# Substitutions in a minibinder against patulin biosynthesis cluster protein F

The target was patulin biosynthesis cluster protein F from Aspergillaceae, or possibly one domain of it.

Target sequence: MKSSLWVSLAVSLIGLGPAAARNDYPGNYPSSSPPLGPTDWERTPVSVFAKVLNTQPDPDYNLLKELVTYDCTYISLTFDNPTLHGIMPWAGTHTHVGPQAFIDIFTRVGLYWDRGPFSIDHIFGDDGNVTAWGSFTATSRTLGKTVISPWAARARVNSANQIFEFQWMEDTFTTASSFGSDNSTKVFIANPEGGTAHA

Starting binder sequence: SVRLEDLLRDDGLLDRYLAQIRRALRAARPEAYPGVSLSVRRDDGKVIIYSYRQLKRKLGDPRRARANFRRMLRDARDHFAAN

This is the structural model for those sequences.
């Protein structure tokens, strides 16, 4: 399919106070309250969720502390799956909650993959639930294997616009395969009419 | 907004746009949550967003910025072509 790709640079002005930010902010949305300053942006469940998604390559505890609750649960890929956890140790229930869970997971992922493009196809929500999906490219550091996976994430957001529950999902068969050697195959016998597949 | 293909075809345009990005990165203050980002958007609304920190890492060193920017654009194109 022949689609055009457009590159855009977005620059927010950096001021030391709300008045400076308001003078330089173009403000193309209606608001009954002004932006709170150059580090501020309109806090909504969707915008908080987007910021958390965008911290993945360089997680920042001080930012995450403002975006998620201290006891926020993080559901990483699966619940109990020891096989997947053995391949991708961030998979499954974690003993950490809150900002530290995000730090631990995002940091571990960066140790295993060289991150490529991360796209958002759509993001939306209401006052308490948000979801997004897209795709990402990743290259395993151990084998240099590049894969592309769909992803989906959802979160629950409290009235202070902090996430208190976060779940990440992806095609783990594809992403785990980036760590798979070419000399190892598993036989799958899924078709009830016979036949095998190897992976 | 600039077409990605024009940036890949026209070294002068690429260099001018890269200079804009690098000026924005130098002016940004990381402690104040920088408002510098780059996006690659497809006509159907799908978007790749590069954060300030990703841009600083890839484009901050002038010795490597041009090659890294070109590779970043090609990677984005290839990602969308595969999806």
């Amino acid at each position: 399919m022949k689609s055009s790709l457009w590159v855009s640079l977005a620059v927010s002005l950096i001021g030391l106070g709300p008045a400076a930010a308001r003078n330089d902010y173009p403000g193309n949305y209606p608001s009954s309250s002004p932006p709170l300053g150059p580090t501020d942006w309109e806090r909504t469940p969707v915008s908080v969720f987007a910021k958390v998604l965008n911290t993945q390559p360089d997680p920042d505890y001080n930012l995450l502390k403002e975006l998620v609750t201290y006891d926020c649960t993080y559901i990483s890929l699966t619940f109990d799956n020891p096989t997947l956890h053995g391949i991708m140790p961030w998979a499954g229930t974690h003993t950490h909650v809150g900002p530290q869970a995000f730090i631990d997971i995002f940091t571990r992922v960066g140790l295993y993959w060289d991150r490529g493009p991360f796209s958002i196809d759509h993001i939306f929500g209401d006052d308490g639930n948000v979801t997004a999906w897209g795709s990402f490219t990743a290259t395993s550091r151990t084998l240099g294997k590049t894969v592309i996976s769909p992803w989906a994430a959802r979160a629950r957001v409290n009235s202070a616009n902090q996430i208190f529950e976060f779940q990440w999902m992806e095609d783990t068969f594809t992403t785990a395969s980036s760590f798979g050697s070419d000399n190892s195959t598993k036989v799958f016998i899924a078709n009830p009419e016979g036949g095998t597949a190897h992976a | 907004s600039v077409r990605l293909e024009d940036l890949l075809r026209d070294d002068g345009l690429l260099d001018r746009y890269l200079a804009q990005i690098r000026r924005a990165l130098r002016a940004a203050r990381p402690e104040a949550y920088p408002g510098v980002s780059l996006s690659v958007r497809r006509d159907d609304g799908k978007v790749i967003i590069y954060s300030y920190r990703q841009l600083k890492r890839k484009l901050g060193d002038p010795r490597r910025a041009r090659a890294n920017f070109r590779r970043m654009l090609r990677d984005a194109r290839d990602h969308f072509a595969a999806n």

All structures and binding outcomes described here were predicted by a computer model, and none was measured.

## The binder's strands and later helices

The first candidate, K46Y, scored below the starting design, which served as the reference. Lys46, in the binder's second strand, had formed a salt bridge with target Asp121. Tyrosine cannot supply that positive charge, which may be why the model found no reliable placement for the variant.

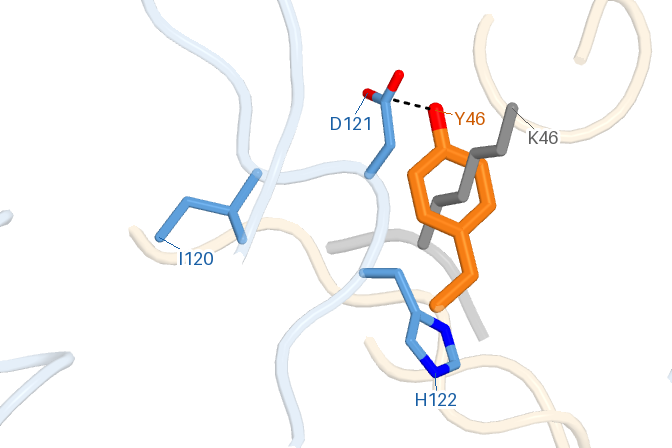
K46Y is shown with the old side chain in gray, the new one in orange, and target Ile120, Asp121 and His122 in blue. The close-ups each come from a single predicted structure, whose polar contacts are dashed; only those that persist from model to model count as bonds in the text.

S39A+Q54E+H79Y also underperformed in silico, and its binding geometry was uncertain. In the reference, binder Ser39 paired through its backbone with target Ser8, and binder Gln54 lay against target Pro57. Binder His79, in helix 4, sat among target Pro117, Ser135, Phe136, Thr137 and Ile148, hydrogen bonding to the serine and threonine. Tyrosine might crowd that site, and a glutamate might be repelled by target Asp58, but neither effect was isolated.

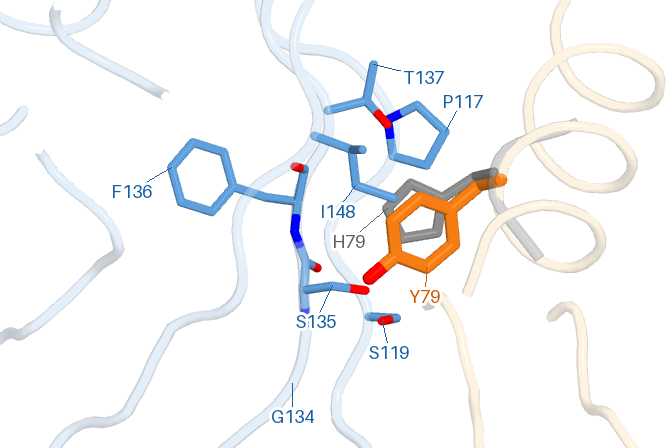
H79Y is overlaid on the reference pose beside target Pro117, Ser135, Phe136, Thr137 and Ile148.

## The chain ends and central segment

With L4V, in helix 1, the modelled interaction got stronger, and this candidate became the reference. Valine kept the backbone hydrogen bond and packing with target Leu5 but no longer reached target Val7. Elsewhere, binder Phe80 gained contact with target Ser119. A small shift in seating may have helped, since the local contacts did not explain the gain.

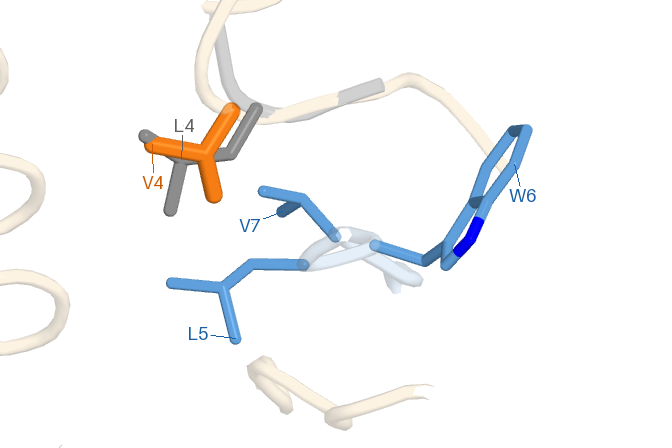
L4V is shown beside target Leu5, Trp6 and Val7.

V2F+I49V+R53P outperformed that reference in silico, and all three substitutions were carried forward. Binder position 2 kept its backbone bond to target Val7. In strand 2, Ile49 had only grazed target Asn54 and Phe118, whereas valine rested against target Pro26. In helix 3, proline preserved the contact that arginine had made with target Asp58. Binder Ser37 also gained a hydrogen bond to target Asp24, while binder Tyr17 lost one to the backbone of target Val7. No single substitution could be credited.

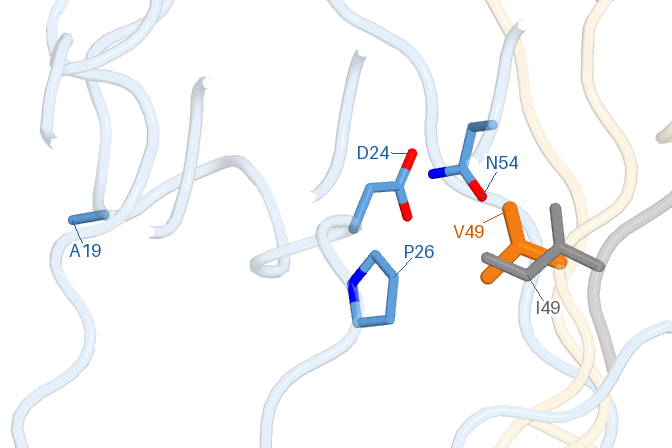
I49V is shown with target Ala19, Asp24, Pro26 and Asn54.

N83Q was predicted to stabilize the complex further and joined the reference. The binder's last residue kept its hydrogen bond to target Ser135 and regained a contact with target Ile148 that had been present in the starting design. Glutamine's extra methylene may let it reach both more comfortably. The gain came despite the loss of the bond between binder Ser37 and target Asp24, and of packing by binder Val47 and His79 against target Pro26 and Thr137, respectively.

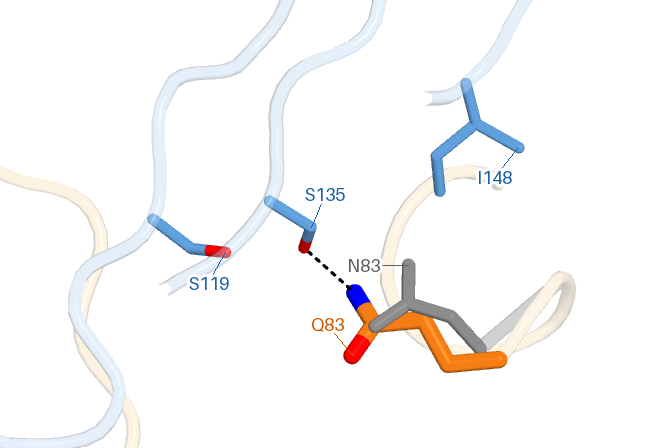
N83Q is shown near target Ser119, Ser135 and Ile148.

## Helix 2 and the N-terminal residues

Y17W ranked worse than the reference. From helix 2, Tyr17 had laid its ring against target Val7 and hydrogen bonded to the backbone of target Leu9. Tryptophan kept the packing but lost the bond, suggesting that the tyrosine hydroxyl mattered more than ring size. Binder Gln20 and Gln83 also lost contact with target Leu9 and Ile148, respectively.

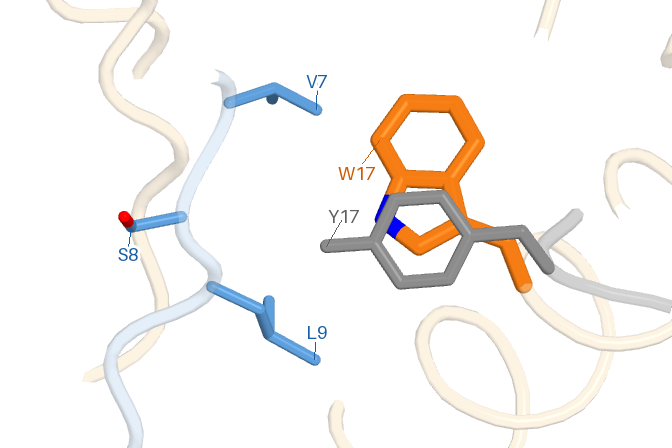
Y17W is shown alongside target Val7, Ser8 and Leu9.

Y17D+I21Q+R42Q scored far below the reference and could not be placed with confidence. Binder Tyr17 and Ile21 had covered target Val7 and Leu9, while Arg42 in strand 1 had lain against target Ser3 and Leu5. Aspartate and glutamine in helix 2 probably made poor partners for this nonpolar face, although the share of each substitution remained unknown.

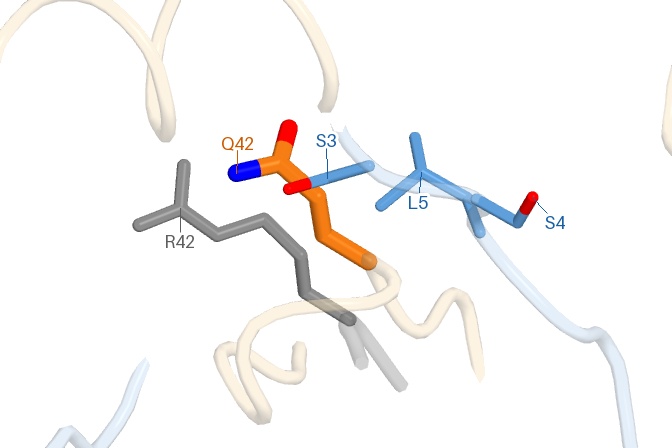
R42Q is overlaid on the reference pose next to target Ser3, Ser4 and Leu5.

F2Y left the ranking essentially unchanged and was not adopted. Both residues bonded to target Val7 through the backbone, an interaction that an added ring hydroxyl would not be expected to alter.

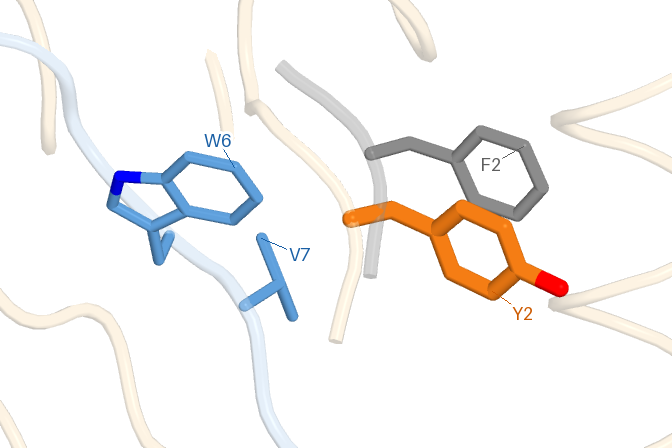
F2Y is shown with target Trp6 and Val7.

The modelled interaction got weaker with F2I+A24L+Y33F. Binder Ile2 retained the backbone bond to target Val7, and Leu24 in helix 2 settled against target Leu9, which alanine had scarcely reached. Binder loop residue 33 exchanged a marginal contact with target Asp40 for equally faint ones with target Lys51 and Leu63. These contacts did not account for the decline.

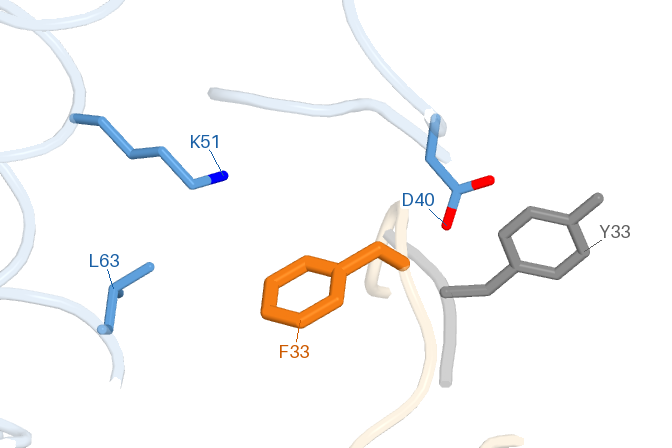
Y33F is shown with target Asp40, Lys51 and Leu63.

The reversion V4L scored about level with the reference, so valine stayed. Leucine restored packing with target Val7, and binder Leu73 and Tyr33 gained contacts with target Val7 and Leu63, respectively, while binder Gln83 drew away from target Ile148. Valine's earlier advantage therefore seemed to depend on the surrounding sequence.

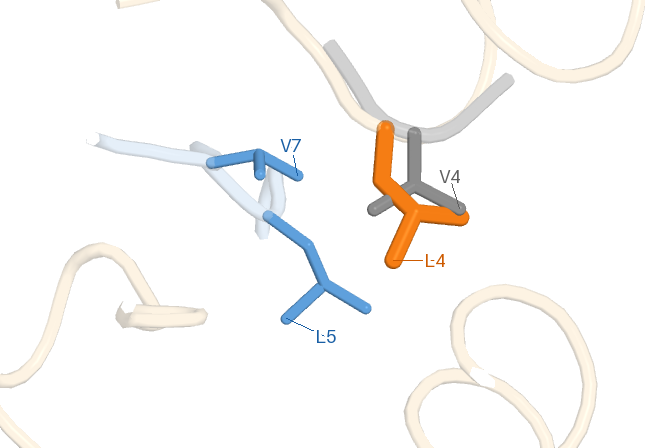
V4L is shown beside target Leu5 and Val7.

## Helix 4, strand 1 and the loops

H79A was predicted to destabilize the complex severely. In the reference, binder His79 nestled against target Pro117, Ser135, Phe136 and Ile148 and hydrogen bonded to target Ser119, Ser135 and Thr137. Alanine has neither the ring nor its nitrogens, which probably explains why no dependable binding mode emerged.

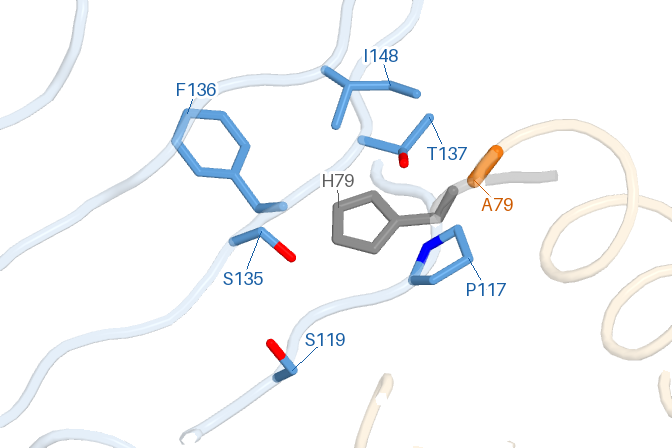
H79A is shown among target Pro117, Ser119, Ser135, Phe136, Thr137 and Ile148.

H79L likewise ranked far worse, again without a well-defined complex. Leucine approaches histidine in size but cannot hydrogen bond to the target's hydroxyl groups, so nonpolar bulk appeared insufficient at this site.

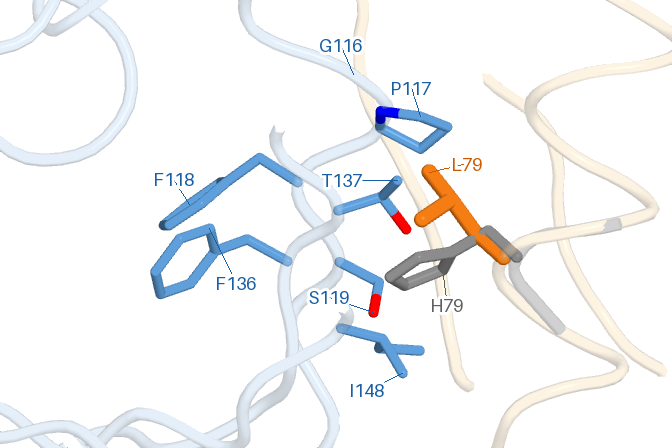
H79L is overlaid on the reference pose near target Pro117, Ser119, Phe136, Thr137 and Ile148.

F2M+S39F+G45N underperformed the reference in silico. Binder positions 2 and 39 kept their backbone bonds to target Val7 and Ser8, and the new phenylalanine added packing with target Ala10. Binder Asn45, like the glycine before it, only skimmed the target. Binder Val47 gained contact with target Pro26, but binder Ser1 lost its hydrogen bond to target Ser8, and binder Gln83 its contact with target Ile148. The added packing brought no net benefit, and the responsible substitution was not identified.

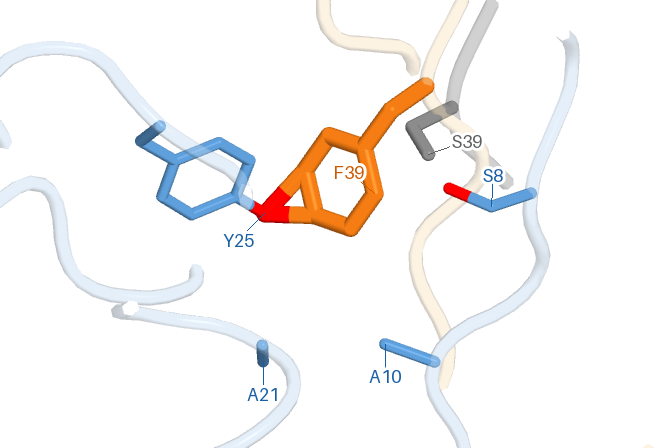
S39F is shown with target Ser8, Ala10, Ala21 and Tyr25.

F2W made no appreciable difference to the ranking, and phenylalanine was retained. The backbone bond to target Val7 persisted, consistent with tolerance for different aromatic rings here. Binder Gln83 again lost contact with target Ile148, suggesting that this contact alone did not explain the benefit of N83Q.

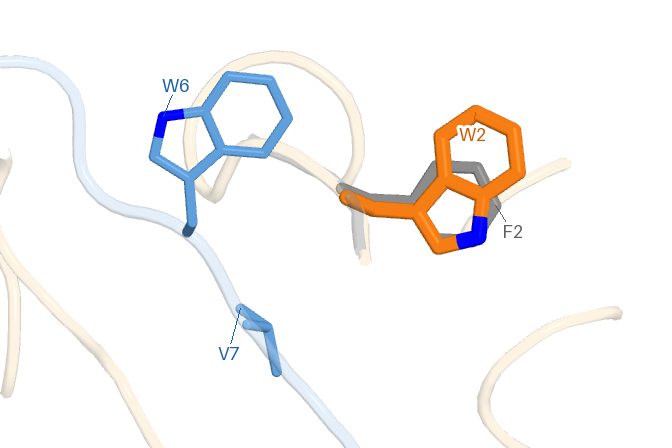
F2W is shown next to target Trp6 and Val7.

S37T ranked on a par with the reference and was not carried forward. Threonine, which generally suits strands, maintained the backbone pairing with target Ala10. Binder Val36 picked up a contact with target Val11, while binder Gln83 gave up its contact with target Ile148.

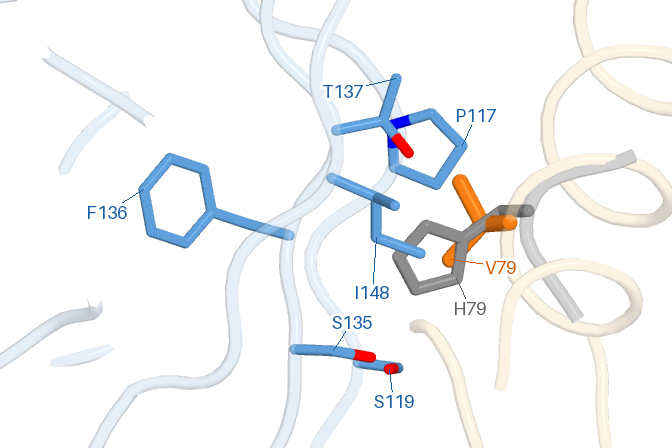
H79V is overlaid on the reference pose among target Pro117, Ser119, Ser135, Phe136, Thr137 and Ile148.



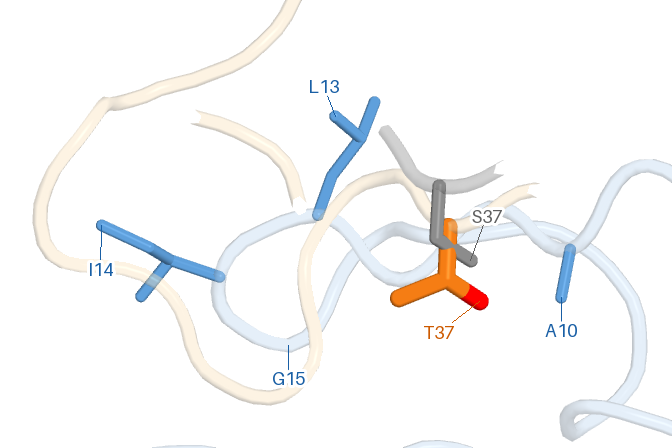
S37T is shown with target Ala10, Leu13, Ile14 and Gly15.

H79V, tested between F2W and S37T, had scored far below the reference and yielded no trustworthy placement. Like alanine and leucine, valine lacks the flat ring and hydrogen-bonding groups that appeared to suit the site around target Ser119, Ser135 and Thr137.

With F2N+R41Y+Q83D, the modelled interaction got much weaker and the binder's position became uncertain. Binder Phe2 and Arg41 had made backbone bonds to target Val7 and Trp6, and binder Gln83 had engaged target Ser135 and Ile148. A shorter, charged aspartate may fit the latter site poorly, or the other substitutions may have disturbed the strand pairing, but these possibilities were not separated.

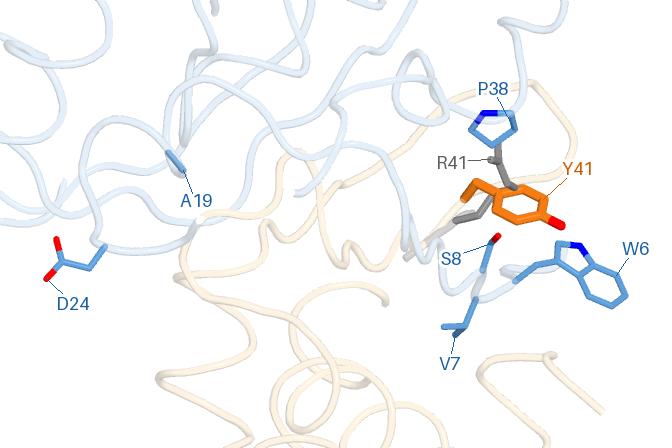
R41Y is shown near target Trp6, Val7, Ser8 and Asp24.

## The complex as a whole

The best design carried V2F+L4V+I49V+R53P+N83Q. It ranked far better than the starting design, and its interface was predicted with confidence.

Final binder sequence: SFRVEDLLRDDGLLDRYLAQIRRALRAARPEAYPGVSLSVRRDDGKVIVYSYPQLKRKLGDPRRARANFRRMLRDARDHFAAQ

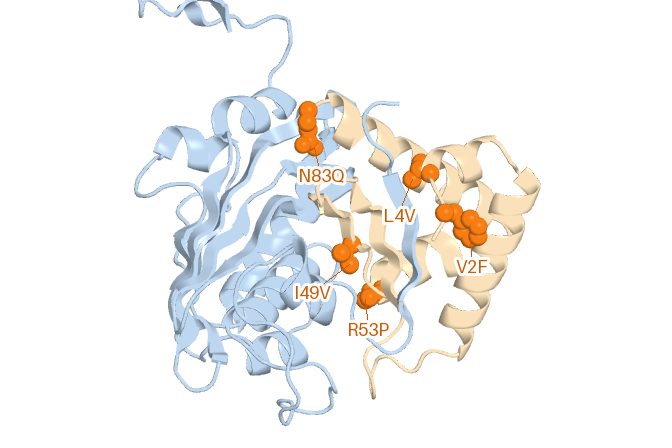
The final complex is shown with the target in pale blue, the binder in pale orange, and the side chains that differ from the start as orange spheres.

The predictions favored a binder that paired its backbone with the target's Ser4 to Ser12 segment, through binder positions 2, 4, 35, 37, 39, 41 and 43, and with target Ile120 through position 47. Some of these positions allowed a choice: phenylalanine, tyrosine or tryptophan at 2, valine or leucine at 4 in the final background, and serine or threonine at 37. Nonpolar binder residues, including Leu7, Ile21, Leu38 and Phe80, covered target Leu5, Val7 and Leu9.

The clearest side-chain preference was for histidine at binder position 79, where it combined packing with hydrogen bonds. The predictions also favored tyrosine over tryptophan at 17, a positively charged lysine at 46 opposite target Asp121, and glutamine over asparagine at 83. Binder Val49 and Pro53 were supported only as part of a combination. The predictions argued against aliphatic replacements for binder His79, against giving up the polar contacts of binder Tyr17 or Lys46, and against assuming that extra packing would strengthen the modelled interaction.